# Substitutions at a VH-led interface with a DUF507 domain-containing protein

## The starting design

The target is a DUF507 domain-containing protein from Candidatus Paceibacterota, and the binder is an antibody Fv made of a VH and a VL domain. Structures and outcomes alike are computed here, never measured. Residues are numbered sequentially along each chain.

Target: MNTNSDYQQVLDTFKEHLLASGVPEQETGFILGRILRKIVEEVAEHIKNTVGEDVINTQQAEIARLFQEKAGQTIDSYRMQVVEKLLAEYEAA

Starting design: VH: EVQLQESGTELVKPGASVKISCKASGYNSFLSEIHWVKQRPEQGLEWIGYIFPDFGDIKYNEKFKVKATLTADQSSSTAYMQLNSLTSEDSAVYFCKRVNILKKYKEYWGQGTTLTVSS VL: DIELTQSPSSLSASLGGKVTITCKASQDISNYLGWYQHKPGKGPRLLIHYASTLQPGIPSRFRGSGSGRDYSFSISNLEGGDIATYYCLQHYSSYTFGGGTKLEIK

Structure prediction before any mutation:
Amino acid sequence: MNTNSDYQQVLDTFKEHLLASGVPEQETGFILGRILRKIVEEVAEHIKNTVGEDVINTQQAEIARLFQEKAGQTIDSYRMQVVEKLLAEYEAA
Amino acid sequence: EVQLQESGTELVKPGASVKISCKASGYNSFLSEIHWVKQRPEQGLEWIGYIFPDFGDIKYNEKFKVKATLTADQSSSTAYMQLNSLTSEDSAVYFCKRVNILKKYKEYWGQGTTLTVSS
Amino acid sequence: DIELTQSPSSLSASLGGKVTITCKASQDISNYLGWYQHKPGKGPRLLIHYASTLQPGIPSRFRGSGSGRDYSFSISNLEGGDIATYYCLQHYSSYTFGGGTKLEIK
């Protein structure tokens, strides 16, 4: 499963959308960079809240498994949900 | 206690490649960004790039995009920077910096790796 | 590429005194600027992020200010342990260090 490829392709498609909408290329990089930071922070916080800070600090190898058990989905699937949510929020603004 | 251990001092010939390592101990590497910084005495600090292994995100300073390749092995909590086609301009001290998203972006720095490229 | 012009390149000051270092960006960087201390034989240390926010454990005698393109960093009540080179860093677009300021205390 090549979920990082899917993630990157969604971001590349969104960049092409911004360029086609007349956004200057330097601004597309800044917009994407800020959105990416929000994605990382939202996913990281949810992982912490789902598996607990103790697991984060002491059981690194178990994080993905415990997240899937408790959240009912993989980290990659959740990340894609966050990507889609934040891109939709940007477009609605 | 967090410690970042960089690979030791390197003496290499022009045209060769070198791979510098940055290993974390006592520190959870999950959700960490690893940045690399070049220091030359008369030119100060230059940012080379970062890798965020958990998200597959890699960014380079355009100046270093051909010179440097960033990789990571999360199972060993080790990040790597390969420098190619070495010249005397690559002689410098190279620092790694680790930043964890969940630790409020607290920064941990290595002691530096001295690279000397000599003919 | 965003350039940072850091001034002065070197300073000499007395114990207990105050120094001010400036950093001017080639464009508006919206406070995405940090200040670092660097001593020989050690990695750099972040003192201030987002132009004016002190990192945990950094004394309030270190201070950052500014906005837009123009940023300042000051150290009050100088101590011998403040002998170092100081750098600004922008992270608005990519990452760029200023040229650095060597501080000596006499």

The Fv sits mainly on target helices, with VH making most of the contacts. Phe52 and Phe55 of VH pack on target Val40, and Phe55 also reaches Val43 and Arg79. Leu102 of VH packs on Ala44, Lys48 and Ile56, while Phe30 of VH covers Ile47, Ile56, Gln60 and Ile63. Polar contacts surround this greasy centre: Glu33 of VH forms a salt bridge with target Arg37, and Ser29 hydrogen-bonds to Gln60. VL adds Tyr32, hydrogen-bonded to Arg34, and Tyr92, packed on Phe30.

Each design below alters the incumbent, the best design so far. Its substitutions are carried forward only if it is predicted to be better.

## 1. VH S29K

The first design makes one substitution in CDR-H1 of VH, S29K. It comes out far behind in the prediction, and the starting design remains the incumbent. Ser29 hydrogen-bonds to target Gln60 through both its backbone and its side chain. With Lys29 the model offers no dependable placement, so no replacement contacts can be read. A long, charged side chain probably fits poorly where a small polar one sits.

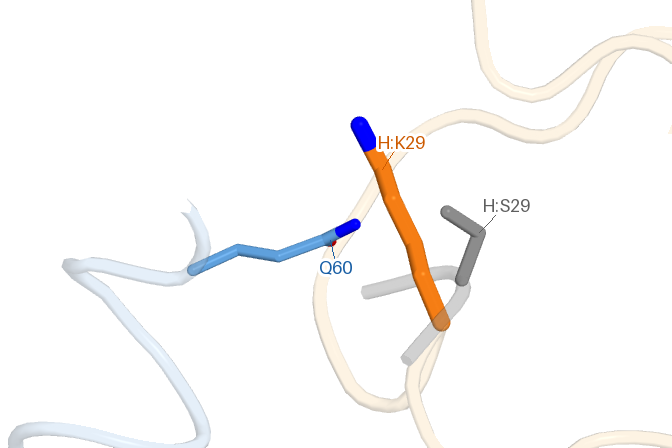
VH S29K beside target Gln60, with the old side chain in gray, the new one in orange and the target residue in blue. Here and below, any dashes link polar atoms that lie close in one sampled model; only those that persist from model to model count as bonds in the text.

## 2. VH F55Y and K104R

This design combines F55Y in CDR-H2 with K104R in CDR-H3, both in VH. The calculation strongly disfavors the pair, and neither is kept. Phe55 packs on target Val40, Val43 and Arg79, whereas Lys104 has no lasting contact in the incumbent. The variant's pose is too uncertain to interpret. The hydroxyl of Tyr55 may sit badly against the valines, but the two substitutions are not separated.

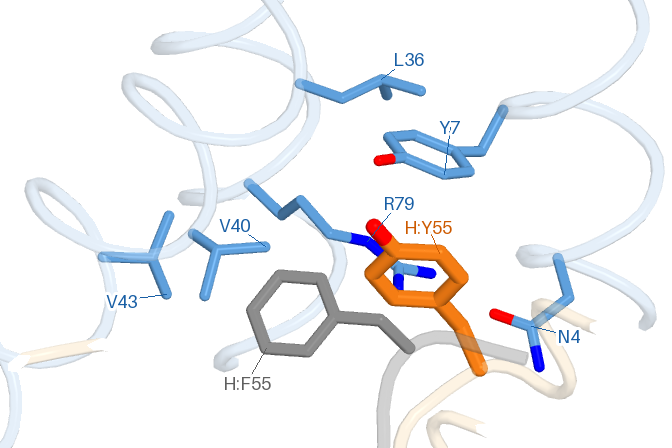
VH F55Y among target residues Asn4, Tyr7, Leu36, Val40, Val43 and Arg79.

## 3. VH F52Y

Here F52Y is the only substitution, again in CDR-H2 of VH. The design is expected to be a much weaker binder, so Phe52 stays. In the incumbent, Phe52 packs on target Val40. No trustworthy pose emerges for Tyr52. The one chemical difference is an added hydroxyl, which plausibly costs something beside a nonpolar valine.

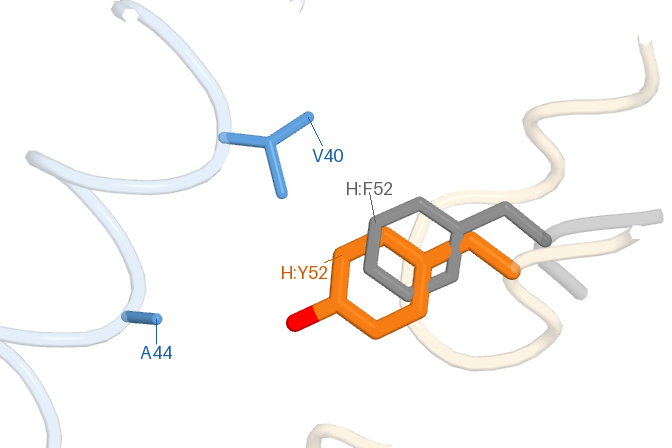
VH F52Y near target Val40 and Ala44.

## 4. VH E33Q

The next design carries E33Q in CDR-H1 of VH. Its predicted affinity decreases, and the incumbent is unchanged. Glu33 forms a salt bridge with target Arg37. Glutamine is similar in size but neutral, so it cannot make that ionic pair; this loss is the likely reason, although the variant's own pose is unreliable.

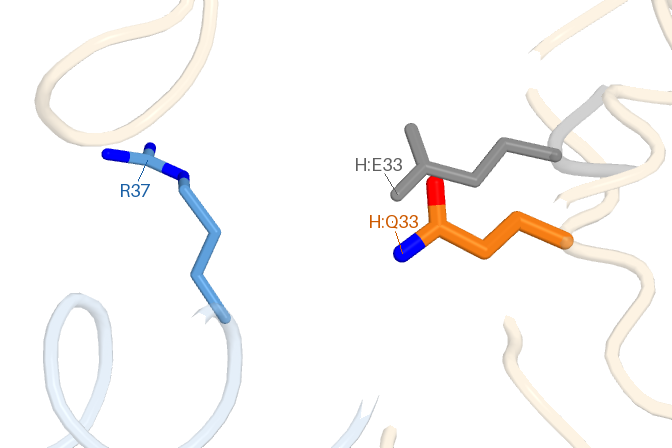
VH E33Q facing target Arg37.

## 5. VH I101F and K103D

Two CDR-H3 substitutions in VH are made together, I101F and K103D. This design comes out ahead in the prediction and becomes the new incumbent. Ile101 packs on target Val40 and Glu41; Phe101 packs on Arg37 and Val40. Lys103 hydrogen-bonds to Asn57, while Asp103 packs on Ile56 instead. Elsewhere, Phe30 of VH gains Ile75 and Phe55 gains Tyr7, but Ser29 loses its hydrogen bonds to Gln60. The larger aromatic surface of Phe101 may help, though the credit cannot be divided between the two.

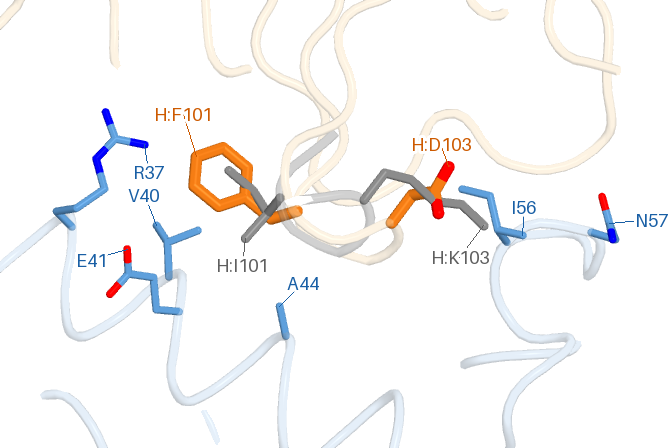
VH I101F and K103D with target Arg37, Val40, Glu41, Ala44, Ile56 and Asn57.

## 6. VH Y27Q

This design changes CDR-H1 of VH through Y27Q. The substitution is predicted to be harmful, and Tyr27 is retained. Tyr27 packs on target Asn57, Thr58 and Gln59, and Gln27 keeps no lasting contact there. Asn100 and Asp103 of VH also lose their packing on Ile56. Giving up the broad aromatic ring probably leaves this stretch of the target less well covered.

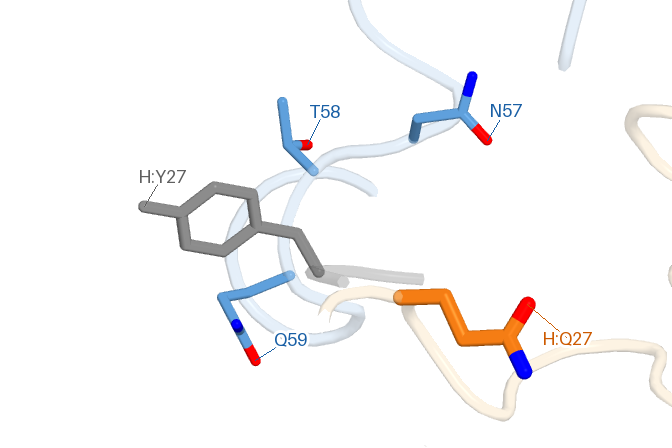
VH Y27Q near target Asn57, Thr58 and Gln59.

## 7. VH Y27S and Y105E

Y27S in CDR-H1 is joined by Y105E in CDR-H3, both in VH. The design is expected to be a weaker binder than the incumbent, which stands. Ser27 retains only a marginal touch on target Asn57, in place of Tyr27's packing on Asn57, Thr58 and Gln59. Tyr105 has no lasting contact, but Glu105 lies close to target Glu41, where like charges should repel. A new salt bridge between Asp54 of VH and Arg79 does not rescue the prediction. Either substitution could be at fault.

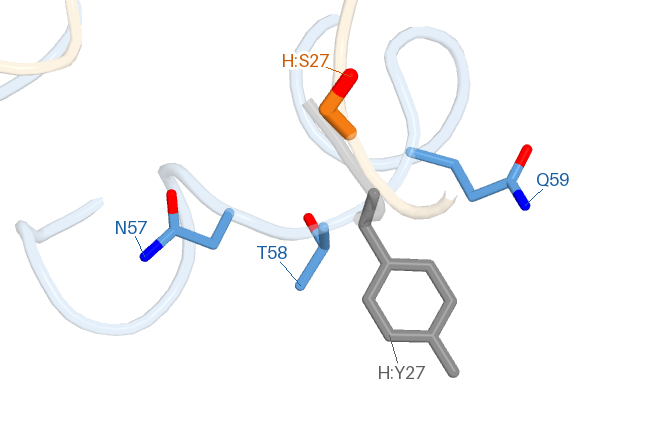
VH Y27S near target Asn57, Thr58 and Gln59.

## 8. VH Y105M

Y105M, in CDR-H3 of VH, is tested alone. It is disfavored by the calculation, so Tyr105 remains. Tyr105 makes no lasting target contact in the incumbent, and Met105 only grazes Arg37. Asn100 of VH loses its packing on Ile56, but these small changes do not clearly explain the result.

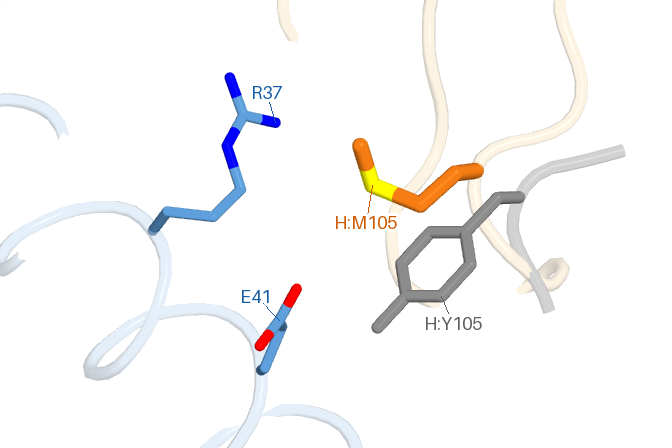
VH Y105M near target Arg37 and Glu41.

## 9. VH F101W with VL S93G

This design pairs F101W in CDR-H3 of VH with S93G in CDR-L3 of VL. Predicted affinity increases by a large margin, and both substitutions enter the new incumbent. Phe101 packs on target Arg37 and Val40; Trp101 holds both and adds Glu41. Ser93 has no lasting contact, whereas Gly93 lies lightly against Gly29, Phe30, Gly33 and Arg34. Lys104 of VH also gains a salt bridge with Glu41, and Tyr92 of VL now packs on Arg34. The wider indole surface is a plausible contributor, but the shares of the two substitutions remain unknown.

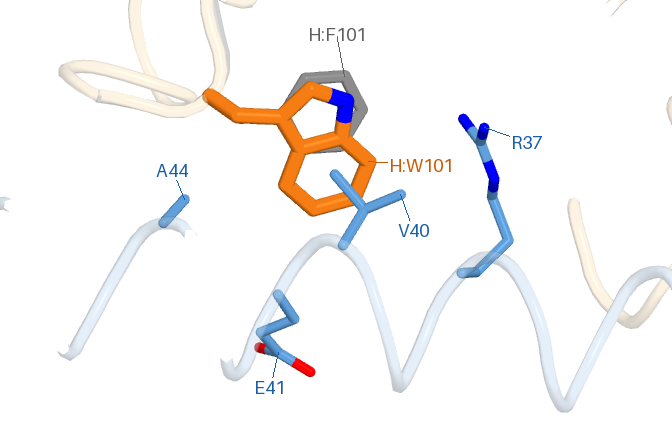
VH F101W with target Arg37, Val40, Glu41 and Ala44.

## 10. VH F30H with VL Y92E

F30H in CDR-H1 of VH is combined with Y92E in CDR-L3 of VL. The design falls far behind in the prediction and is set aside. Phe30 packs on target Gln60, Ile63 and Ile75, of which His30 keeps only Ile75. Tyr92 packs on Arg34, and Glu92 has no lasting contact. The whole pose also shifts. Replacing Phe30 with a more polar ring probably suits the isoleucines less well, yet the effects cannot be separated.

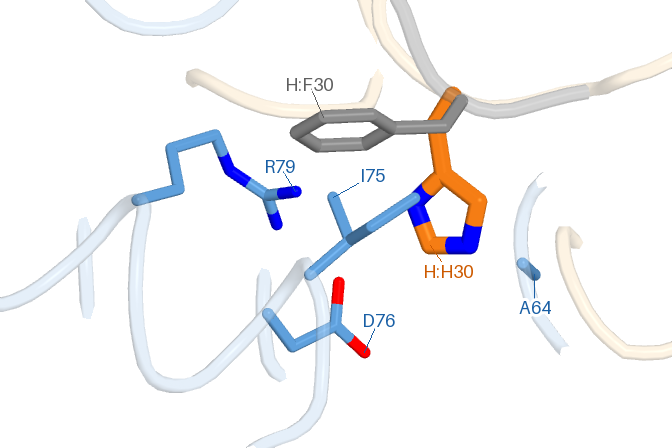
VH F30H near target Ala64, Ile75, Asp76 and Arg79.

## 11. VH Y50S

The substitution here is Y50S, in CDR-H2 of VH. Predicted affinity decreases, and the incumbent keeps Tyr50. That tyrosine hydrogen-bonds to target Arg37; Ser50 makes no lasting contact. Serine also has a hydroxyl, but its side chain is much shorter, which probably explains the lost interaction. Phe30 of VH gains Ile47 and Phe55 gains Leu36, without making up the difference.

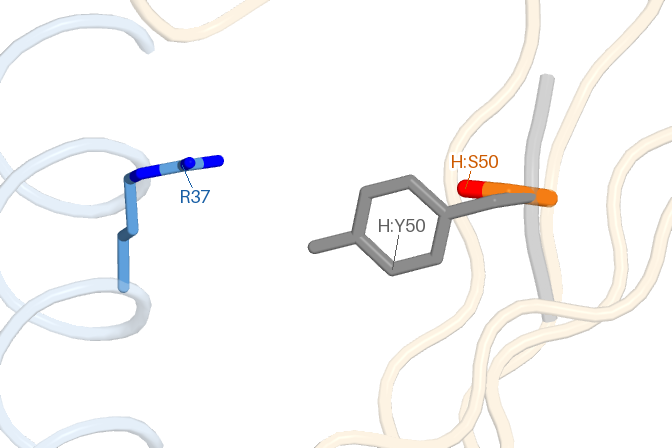
VH Y50S near target Arg37.

## 12. VH Y50W with VL G93V

Y50W in CDR-H2 of VH is made alongside G93V in CDR-L3 of VL. Together they are predicted to be very harmful, and neither is adopted. Trp50 packs on target Leu36 but gives up Tyr50's hydrogen bond to Arg37. Val93 packs on Phe30, where Gly93 rests lightly, while neighbouring Ser94 of VL loses that same phenylalanine. The lost polar contact may matter, but either substitution could be responsible.

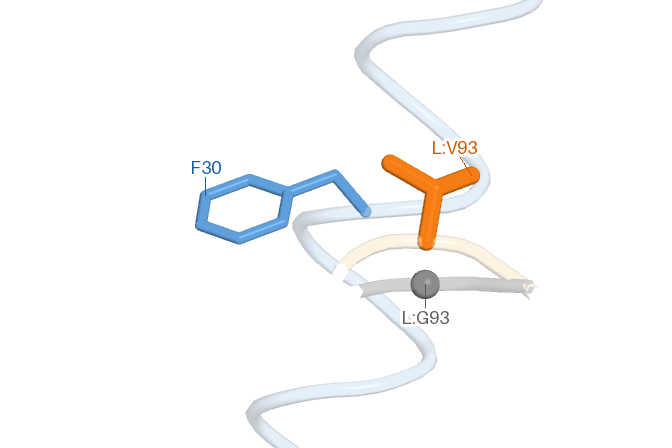
VL G93V near target Phe30.

## 13. VL Y92T

This design makes a single change in CDR-L3 of VL, Y92T. It is expected to be a far weaker binder, and Tyr92 stays. Tyr92 packs on target Arg34, which Thr92 scarcely reaches. Ser94 of VL also loses Phe30, and Phe55 of VH loses its backbone hydrogen bond to Gln8. The smaller side chain accounts for the lost packing, but perhaps not for so large a drop.

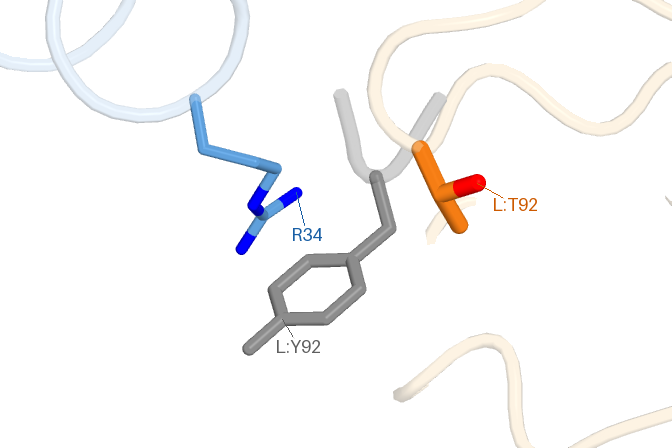
VL Y92T near target Arg34.

## 14. VH D57S and L102F

D57S in CDR-H2 and L102F in CDR-H3 are introduced together in VH. The calculation disfavors this design heavily, leaving the incumbent in place. At position 57, both aspartate and serine only brush target Leu36. Leu102 packs on Ala44, Ile47 and Val55; Phe102 keeps the first two and exchanges Val55 for Ile56. Phe55 of VH loses Val43 and its backbone hydrogen bond to Gln8. The bulkier ring may disturb the surrounding fit, although the pair leaves this unproven.

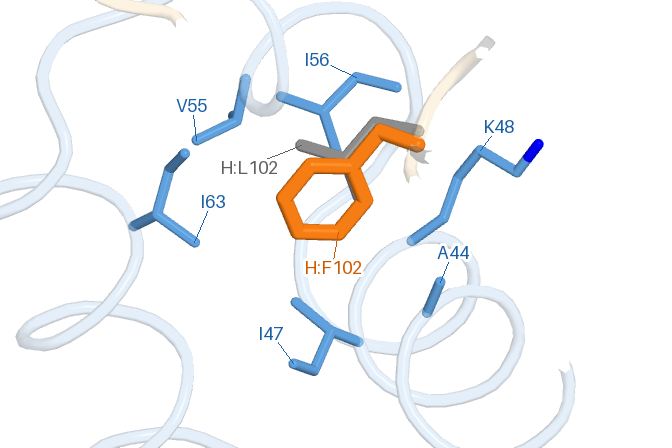
VH L102F with target Ala44, Ile47, Lys48, Val55, Ile56 and Ile63.

## 15. VH F52L

F52L returns to CDR-H2 of VH. This design is favored by the calculation and becomes the incumbent. Phe52 and Leu52 both pack on target Val40, so the contacts do not explain the gain. Leucine does at least preserve a nonpolar side chain beside the valine.

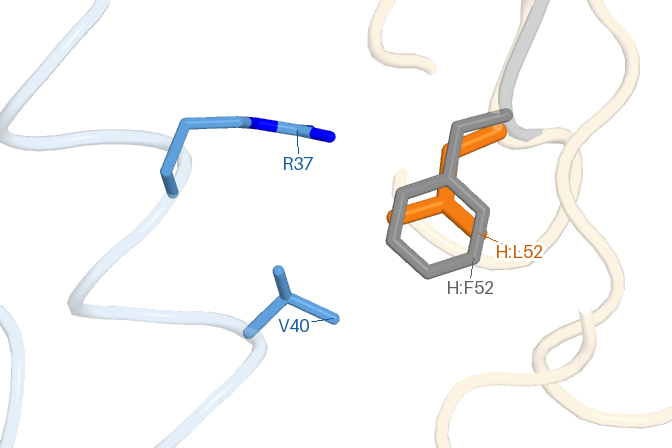
VH F52L near target Arg37 and Val40.

## 16. VH F55S with VL G93L

F55S in CDR-H2 of VH is paired with G93L in CDR-L3 of VL. The design comes out far behind the incumbent in the prediction, and both are dropped. Phe55 packs on target Tyr7, Val40, Val43 and Arg79, and its backbone hydrogen-bonds to Gln8. Gly93 sits lightly by Gly29, Phe30, Gly33 and Arg34. The variant has no reliable pose, but serine is too small to replace the nonpolar surface of Phe55. Leu93 may contribute as well.

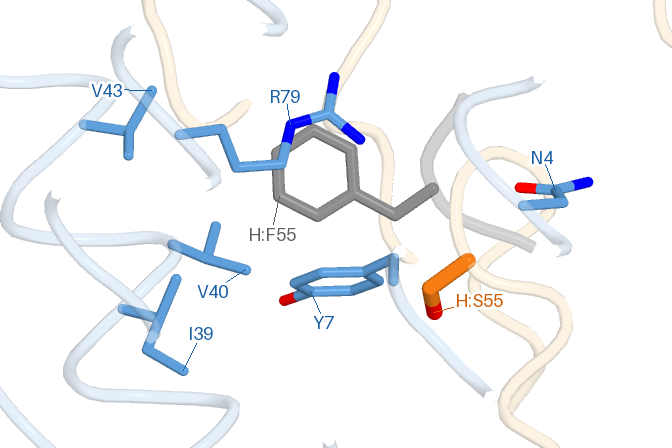
VH F55S among target residues Asn4, Tyr7, Ile39, Val40, Val43 and Arg79.

## 17. VL Y92A

Only Y92A, in CDR-L3 of VL, is changed here. It is predicted to be harmless: the design is about level with the incumbent, which is nevertheless retained with Tyr92. Tyr92 packs on target Arg34, while Ala92 packs on Phe30. Asp1 of VL also gains a backbone hydrogen bond to Gln26. These new contacts may offset the lost one.

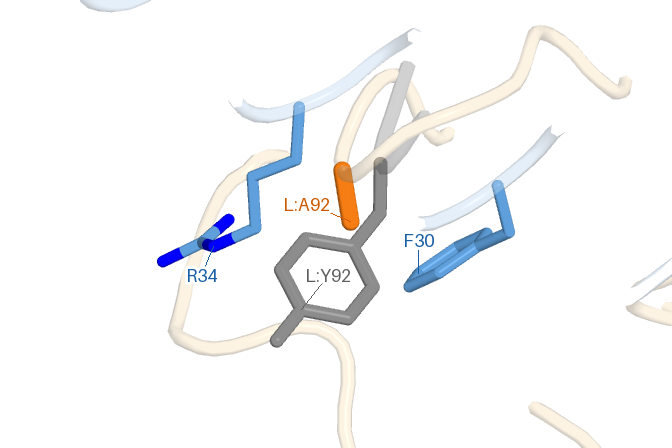
VL Y92A near target Phe30 and Arg34.

## 18. VH N28S and D57Y

N28S in CDR-H1 and D57Y in CDR-H2 are combined in VH. Predicted affinity decreases, and the incumbent holds. The side chain of Asn28 hydrogen-bonds to the backbone of target Ile56 and Thr58; Ser28 packs on Gln60 instead. Asp57 hydrogen-bonds to Tyr7 and Gln8, whereas Tyr57 packs on Leu11, Leu32 and Leu36. Tyr50 of VH also loses Arg37. Greasy contacts thus replace polar ones, perhaps at a net cost, but neither substitution can be singled out.

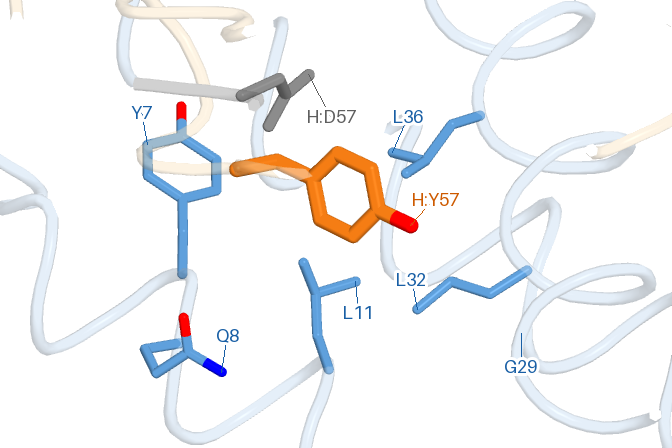
VH D57Y with target Tyr7, Gln8, Leu11, Gly29, Leu32 and Leu36.

## The final design

The best design overall is the one with F52L, I101W and K103D in VH and S93G in VL. It is predicted to bind far better than the starting design.

Final design: VH: EVQLQESGTELVKPGASVKISCKASGYNSFLSEIHWVKQRPEQGLEWIGYILPDFGDIKYNEKFKVKATLTADQSSSTAYMQLNSLTSEDSAVYFCKRVNWLDKYKEYWGQGTTLTVSS VL: DIELTQSPSSLSASLGGKVTITCKASQDISNYLGWYQHKPGKGPRLLIHYASTLQPGIPSRFRGSGSGRDYSFSISNLEGGDIATYYCLQHYGSYTFGGGTKLEIK

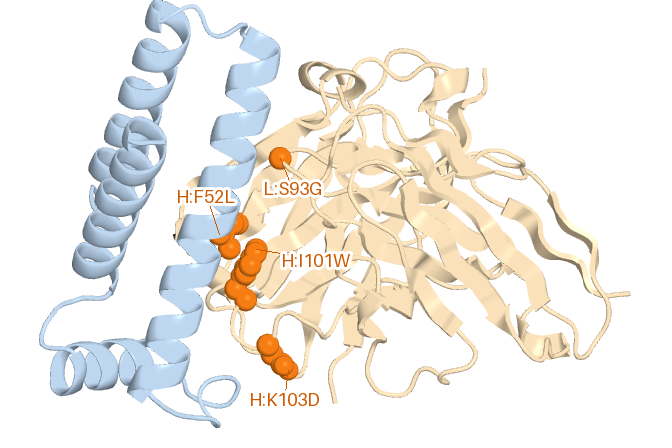
The whole final complex, with the target in pale blue, the binder in pale orange and the side chains that differ from the start as orange spheres.

## What this target wants from a binder

The predictions favor a VH-led interface with a nonpolar centre and polar contacts around it. Position 52 of VH, beside target Val40, favors leucine over phenylalanine and disfavors tyrosine. Position 55 appears to need phenylalanine against Tyr7, Val40 and Val43, since tyrosine and serine both fare badly, though each was tested with a partner. At position 101, predicted affinity rises from isoleucine to phenylalanine to tryptophan, again with another substitution present each time. Leu102 and Phe30 of VH also look worth keeping, on similarly shared evidence.

Charge and polarity matter at the rim. Glu33 of VH suits target Arg37, and its neutral counterpart is disfavored. Tyr50 reaches the same arginine, and serine does not replace it. Tyr27 is favored over glutamine beside Asn57, Thr58 and Gln59. Ser29 should not become lysine. An acid at position 105 of VH is a poor prospect near target Glu41, while Lys104 pairs well with that residue in the model.

VL plays a smaller part with less predictable rules. At position 92, alanine is tolerated but threonine is not, so size alone is no guide. Glycine at position 93 belongs to the best design, and the designs with valine or leucine there fare far worse, but always alongside a VH substitution. The predictions therefore favor keeping the nonpolar centre and its charged partners, and avoiding stray polarity, mismatched charge and lost aromatic surface at the positions where these proved costly.